# Fitting a minibinder to a bacterial four-helix bundle protein

Let us begin with an aspartate. It sat at the start of a helix in our target, a bacterial four-helix bundle protein, where its backbone hydrogen-bonded to the first strand of a 72-residue minibinder. Arginines and methionines lined the surface nearby.

Here is the target: MKLDHEKLDVYCVALDFAVWAYTVCRSLKGLDRPMRDQLIQASQSNAQNIAEGCGKISAADRGRFLQIAGGSARECGAILDILGRCDVLDRETVLKGKNFLVRIVAMLTRMIEYGNLLREGEVEYEHVNENEHVNENEHEDQSGQLTQRETL

And here is the starting binder: MDREELIKELADEAIEYVKKKGLKLPEQIDINEMDGIPWVTVIVSSPDGTKTYSVDVVETARGRLILLNELL

Modelled complex:
Amino acid sequence: MKLDHEKLDVYCVALDFAVWAYTVCRSLKGLDRPMRDQLIQASQSNAQNIAEGCGKISAADRGRFLQIAGGSARECGAILDILGRCDVLDRETVLKGKNFLVRIVAMLTRMIEYGNLLREGEVEYEHVNENEHVNENEHEDQSGQLTQRETL
Amino acid sequence: MDREELIKELADEAIEYVKKKGLKLPEQIDINEMDGIPWVTVIVSSPDGTKTYSVDVVETARGRLILLNELL
């Protein structure tokens, strides 16, 4: 049996990133320990806030926790950038960490936007496939262009 | 009805959209959900590698939506 967030790839990627960060940071000592500790803490905060957001019933509360998670993911990116510019981590390592974070941030951004859609009832979107046609702007009666559902 | 089949359809649509836009095929297909509604995300790059996009495909009561966002 799994908790709701354990099914989500955004959570699994956040865990993979946290494990990766821990592994990379094991060798950071001395003057690098403060940045090491900050990276590990931010990576954990990212995963924990994803898990907490997924447990919320309210879309607004869920969005709030997912936004906090996104902030933590971006903090991890900034720390990796600093460690790279200080030559503590090589460029390949920094890029690998940032590839995790790009996926995480992209997914969180859309999950937050989807929750806003449910709350506000308005979103701009693009057409899907040829048989399930929903035009850009077509379902909004506000000053948008006139469009027509074509299929079926 | 069959959740696995729906997720496969959403993933297939994401891949077809990426092909239509002339973007590189995705390295990963991520699956999430909101309120029991499945959600597929792919991260893709422009052919020259200079731009990164997310493509999301979700089934809603109004039909399927494709959401495109240019990342850095």

Every structure and binding outcome here was a computational estimate, and none was measured. A script made each variant by editing the running best, and edits were carried forward only when they improved on it.

## Asp56→Gln + Arg64→Tyr

Computed binding went down sharply. Binder Asp56, on strand 3, had formed a salt bridge with target Arg110, while binder Arg64 had no steady partner. Losing the bridge may have mattered, but the variant could not be placed reliably.

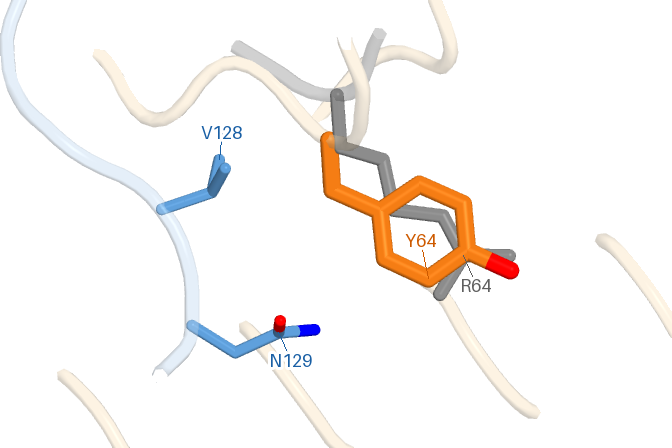
Arg64→Tyr is laid onto the earlier pose near target Val128 and Asn129, with the old side chain gray, the new orange and the target blue. These views use one predicted model apiece and draw its polar contacts as dashes; some don't hold up in repeat predictions, and the text doesn't count them.

## Met34→Ile + Thr41→Val

This pair was expected to hurt. On strand 1, binder Met34 had rested against target Arg62, Met111 and Tyr114; on strand 2, Thr41 had met target Met107. Branched isoleucine perhaps fitted less well than flexible methionine, though the new arrangement was too uncertain to tell.

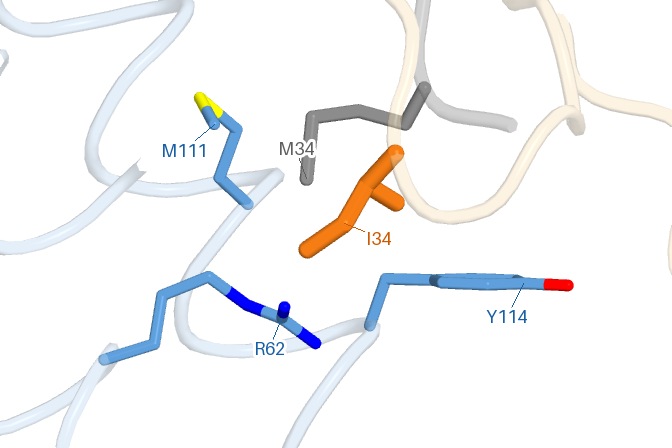
Met34→Ile is shown with target Arg62, Met111 and Tyr114.

## Ile15→Leu + Leu67→Gly

Computed binding went up, and this variant became the running best. Binder position 15, in helix 1, stayed out of the interface. Glycine on strand 4 gave up leucine's contact with target Arg110. As the binder shifted, its Gln28 lost a hydrogen bond to target Arg103, and its Asp56 lost the salt bridge. These losses do not explain the gain.

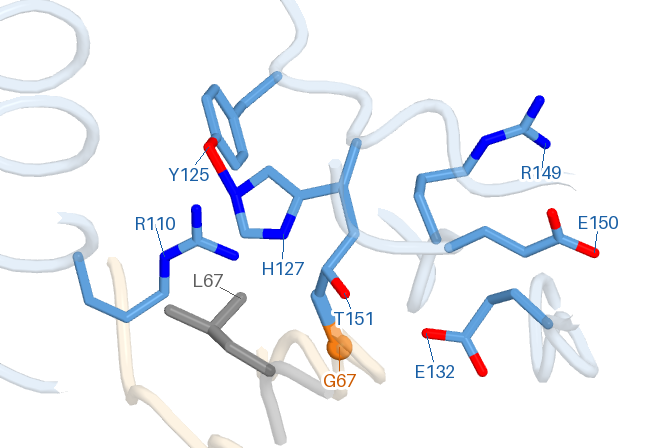
Leu67→Gly is shown with target residues including Arg110, Tyr125 and Arg149.

## Glu59→His + Arg62→Phe + Leu71→Asp

By the model, this variant was far less likely to bind. Of the three binder residues, only loop residue Leu71 had held a steady contact, with target Ala106. A charge beside that small nonpolar side chain could be costly, but no dependable complex emerged.

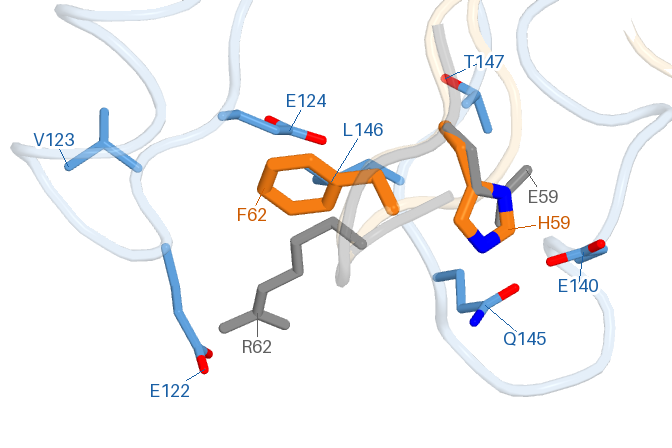
Binder Arg62→Phe + Glu59→His is laid onto the earlier pose near target Glu122, Glu124 and Leu146.

## Gln28→Asp + Ala61→Tyr

These loop edits were predicted to be very damaging. Binder position 28 still lay against target Arg103, Tyr61 newly reached target Leu118, and binder Asp56 regained its bridge. All of that sounds favorable, so the contacts leave the drop unexplained.

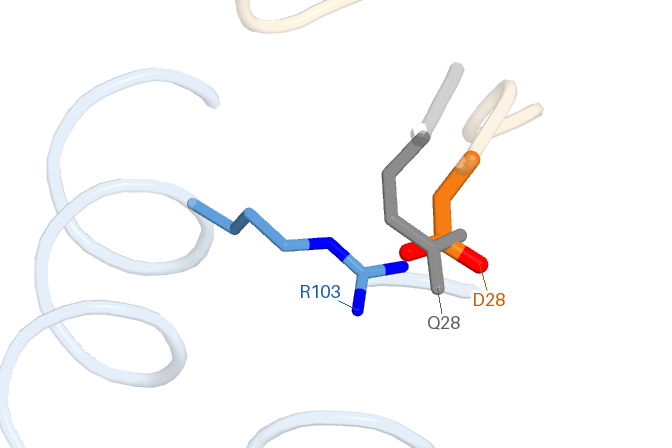
Gln28→Asp is shown beside target Arg103.

## Glu33→Met + Arg62→Lys + Arg64→Lys

Here computed binding went down. On strand 1, binder position 33 traded a salt bridge with target Lys7 for a faint touch on Leu8, a plausible cost of removing the charge. Binder Lys62 only grazed target Glu122 and Glu124, and position 64 remained unengaged.

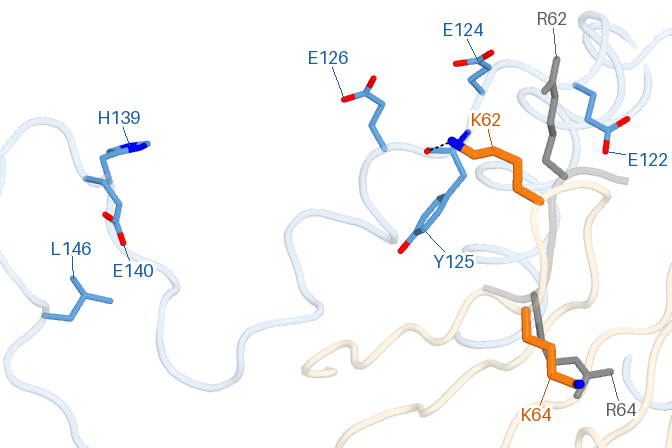
Binder Arg62→Lys + Arg64→Lys appears with target residues including Glu122 and Glu124.

## Arg62→Lys + Glu70→Phe

The edits were predicted to be tolerated, with no clear gain, and were not kept. Binder Lys62 brushed target Thr151 and Leu152, while position 70, on strand 4, still found no partner. Binder Met34 regained target Tyr114 and the Asp56 bridge returned, without evident benefit.

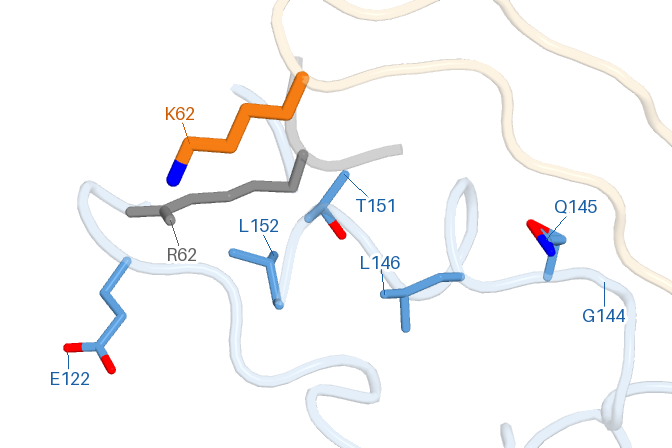
Binder Arg62→Lys appears with target residues including Thr151 and Leu152.

## Ile31→Arg + Leu68→Thr

This variant was less likely to bind, by the model. Notice what happened at our opening aspartate, target Asp9. Binder position 31 kept one hydrogen bond to it but lost the backbone-to-backbone one, and binder Asn32 lost its bonds to the backbone of target Asp9 and Val10. Binder position 68 had no steady contact either way, so a disturbed first strand seems the likelier cause.

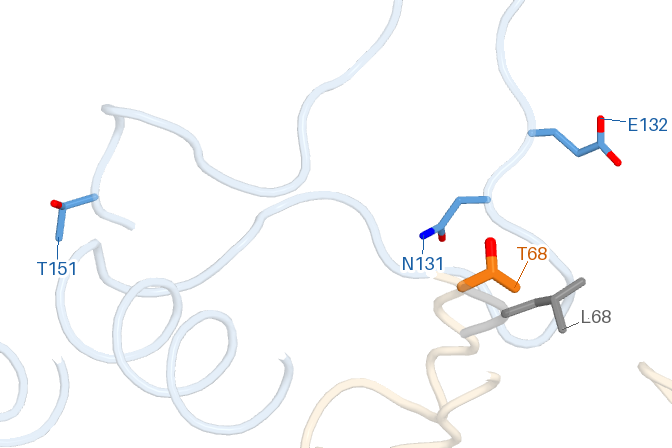
Leu68→Thr is shown with target Asn131, Glu132 and Thr151.

## Asn32→His + Glu33→Leu + Met34→Leu

Together, these were expected to hurt badly. This stretch of binder strand 1 had supplied hydrogen bonds to the target backbone, the bridge to target Lys7, and packing against target Arg62 and Met111. Leucine cannot form that bridge, but with three edits and no trustworthy pose, we cannot assign blame.

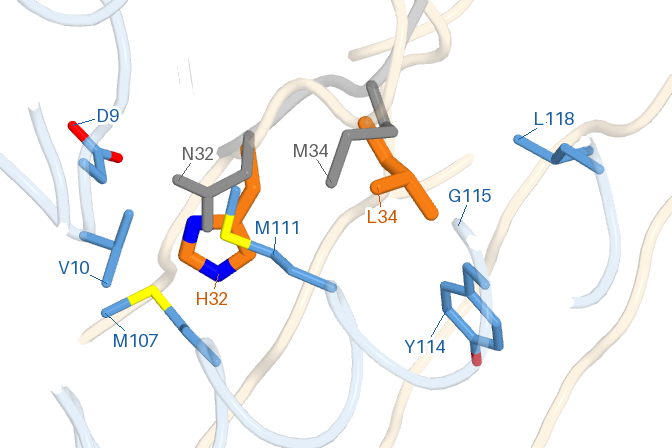
Met34→Leu + Asn32→His is laid onto the earlier pose near target Asp9, Val10 and Met111.

## Gln28→His + Ile37→Asn

This pair was predicted to be advantageous and joined the running best. Histidine kept glutamine's contact with target Arg103, while asparagine on strand 2 only skimmed target Leu118, where isoleucine had nestled. The binder shifted, bringing its Asn32 against target Leu8. Perhaps the first strand sat better, though neither edit can be credited alone.

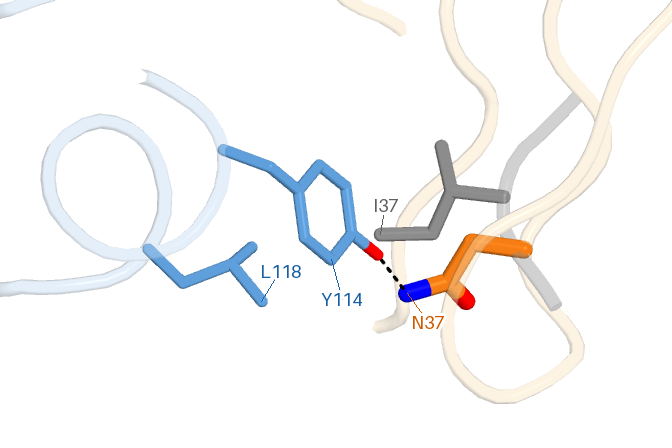
Ile37→Asn is shown with target Tyr114 and Leu118.

## Glu9→Lys + Asn32→Trp

Computed binding went down steeply. Binder position 9, in helix 1, stayed clear of the target. Tryptophan touched target Asp9, Met107, Arg110 and Met111, but asparagine's hydrogen bonds vanished, along with binder Ile31's backbone pairing. Extra bulk apparently could not replace that polar fit.

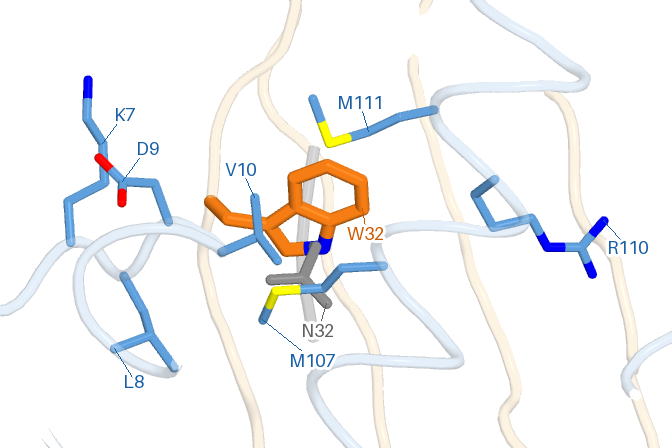
Asn32→Trp appears among target residues including Asp9, Met107, Arg110 and Met111.

## Asp35→Glu + Leu65→Arg

Computed binding held about level, so the running best stood. The longer acid in the binder's loop preserved the salt bridge to target Arg62. On strand 4, arginine exchanged leucine's contacts with target Tyr125 and His127 for a glancing one with Leu117.

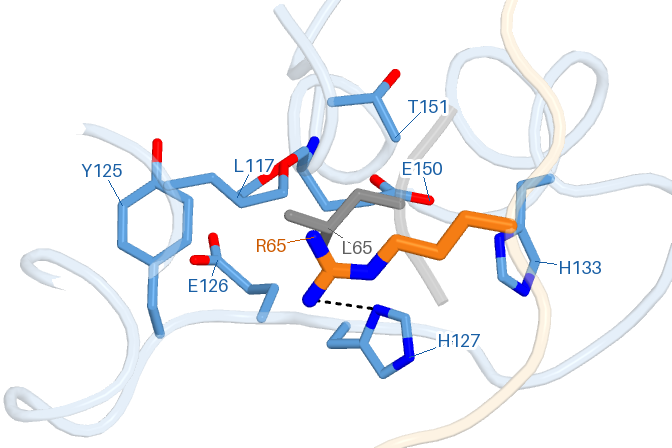
Leu65→Arg appears with target residues including Leu117, Tyr125 and His127.

## Asp35→Thr + Arg64→Met

The model made this variant much less likely to bind. Threonine lost the bridge to target Arg62 and scarcely reached target Tyr114. Binder position 64 lost a faint contact with target His127, and binder Leu65 left target Tyr125. Since glutamate had been tolerated at 35, negative charge probably mattered there.

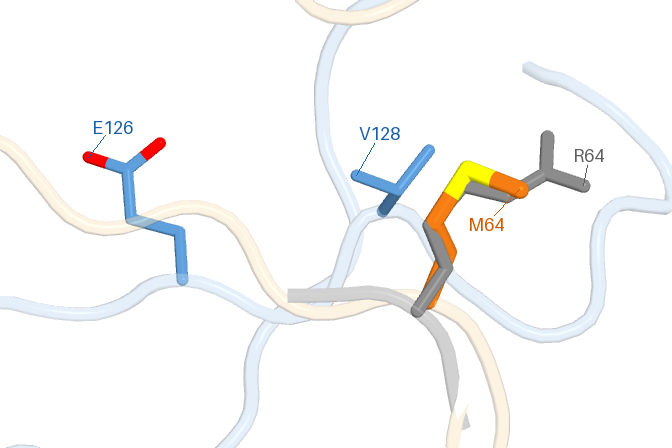
Arg64→Met is shown with target Glu126 and Val128.

## Lys20→Glu + Ile66→Val

These edits were expected neither to help nor to hurt, and were left behind. Binder position 20, in helix 1, lay outside the interface throughout. Valine on strand 4 lost only a marginal touch on target Gln148, while binder Val58 gained target Tyr114.

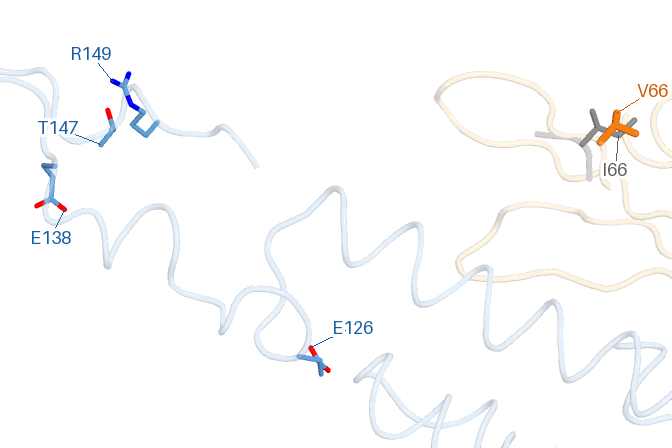
Ile66→Val appears with target residues including Thr147 and Arg149.

## Asp30→Tyr + Thr60→Gly

The combination was predicted to be severely damaging. Binder Asp30, on strand 1, had bridged to target Arg103 despite sitting near the like charge of target Asp9. Tyrosine removed that repulsion and reached target Val13, but offered Arg103 a hydrogen bond instead of a salt bridge. Glycine lost threonine's contact with target Leu118 and may have loosened the binder's loop. Either edit could have been responsible.

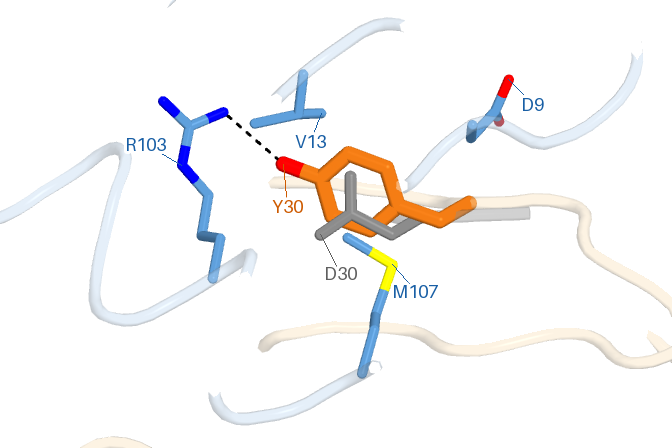
Asp30→Tyr is shown with target Asp9, Val13, Arg103 and Met107.

## Trp39→Phe + Ile43→Val + Leu65→Val

These three edits were expected to help, and all were kept. On strand 2, phenylalanine retained tryptophan's contacts with target Arg110 and Met111, and Val43 touched target Val102 as well as Arg103. Binder position 65 moved from target Tyr125 and His127 to Arg149. Binder Val58 gained target Tyr114, while binder Asn69 left target Arg110. Smaller side chains may together have let the sheet settle differently.

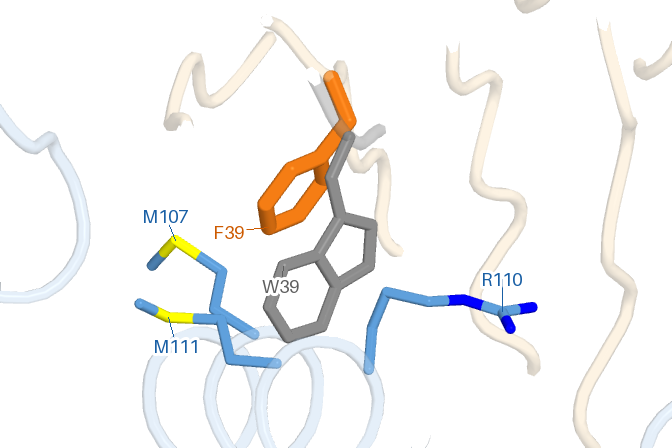
Trp39→Phe is shown with target Met107, Arg110 and Met111.

## Ile15→Leu + Gln28→His + Ile37→Asn + Trp39→Phe + Ile43→Val + Leu65→Val + Leu67→Gly

That last variant was the overall best, with a confidently predicted interface and computed binding far above the start.

Here is its sequence: MDREELIKELADEALEYVKKKGLKLPEHIDINEMDGNPFVTVVVSSPDGTKTYSVDVVETARGRVIGLNELL

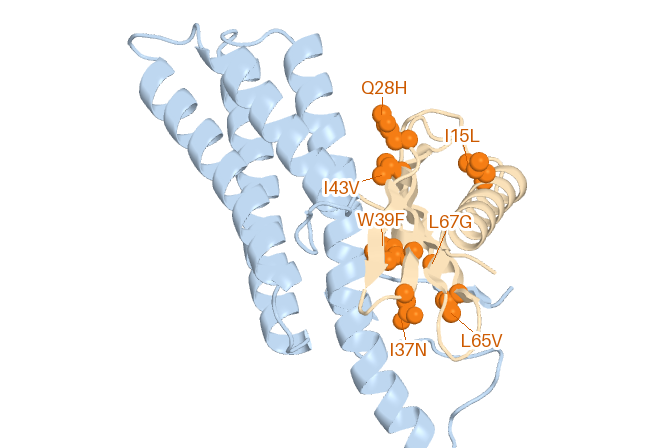
The final complex shows the target in pale blue, the binder in pale orange, and side chains that differ from the start as orange spheres.

So what does this target want? The predictions favored a first strand paired through binder Ile31 with target Asp9, with a small polar Asn32 bonding to the target backbone. They favored acids at binder positions 30, 33 and 35, facing target Arg103, Lys7 and Arg62. Binder Asp56 faced target Arg110, although its bridge did not track the outcomes.

Across the target's helical face, from Val102 to Tyr114, the favored design laid mostly nonpolar side chains: Met34, Phe39, Thr41, Val43 and Val58. Its Asn37 hydrogen-bonded to target Tyr114, and its Ile66 and Leu68 paired backbones with target Glu150 and Gln148.

Because edits always came in groups, these preferences are inferences. Still, the predictions argued against neutralizing those acids, putting bulky replacements at binder positions 31 and 32, or trading hydrogen bonds to the target backbone for more packing.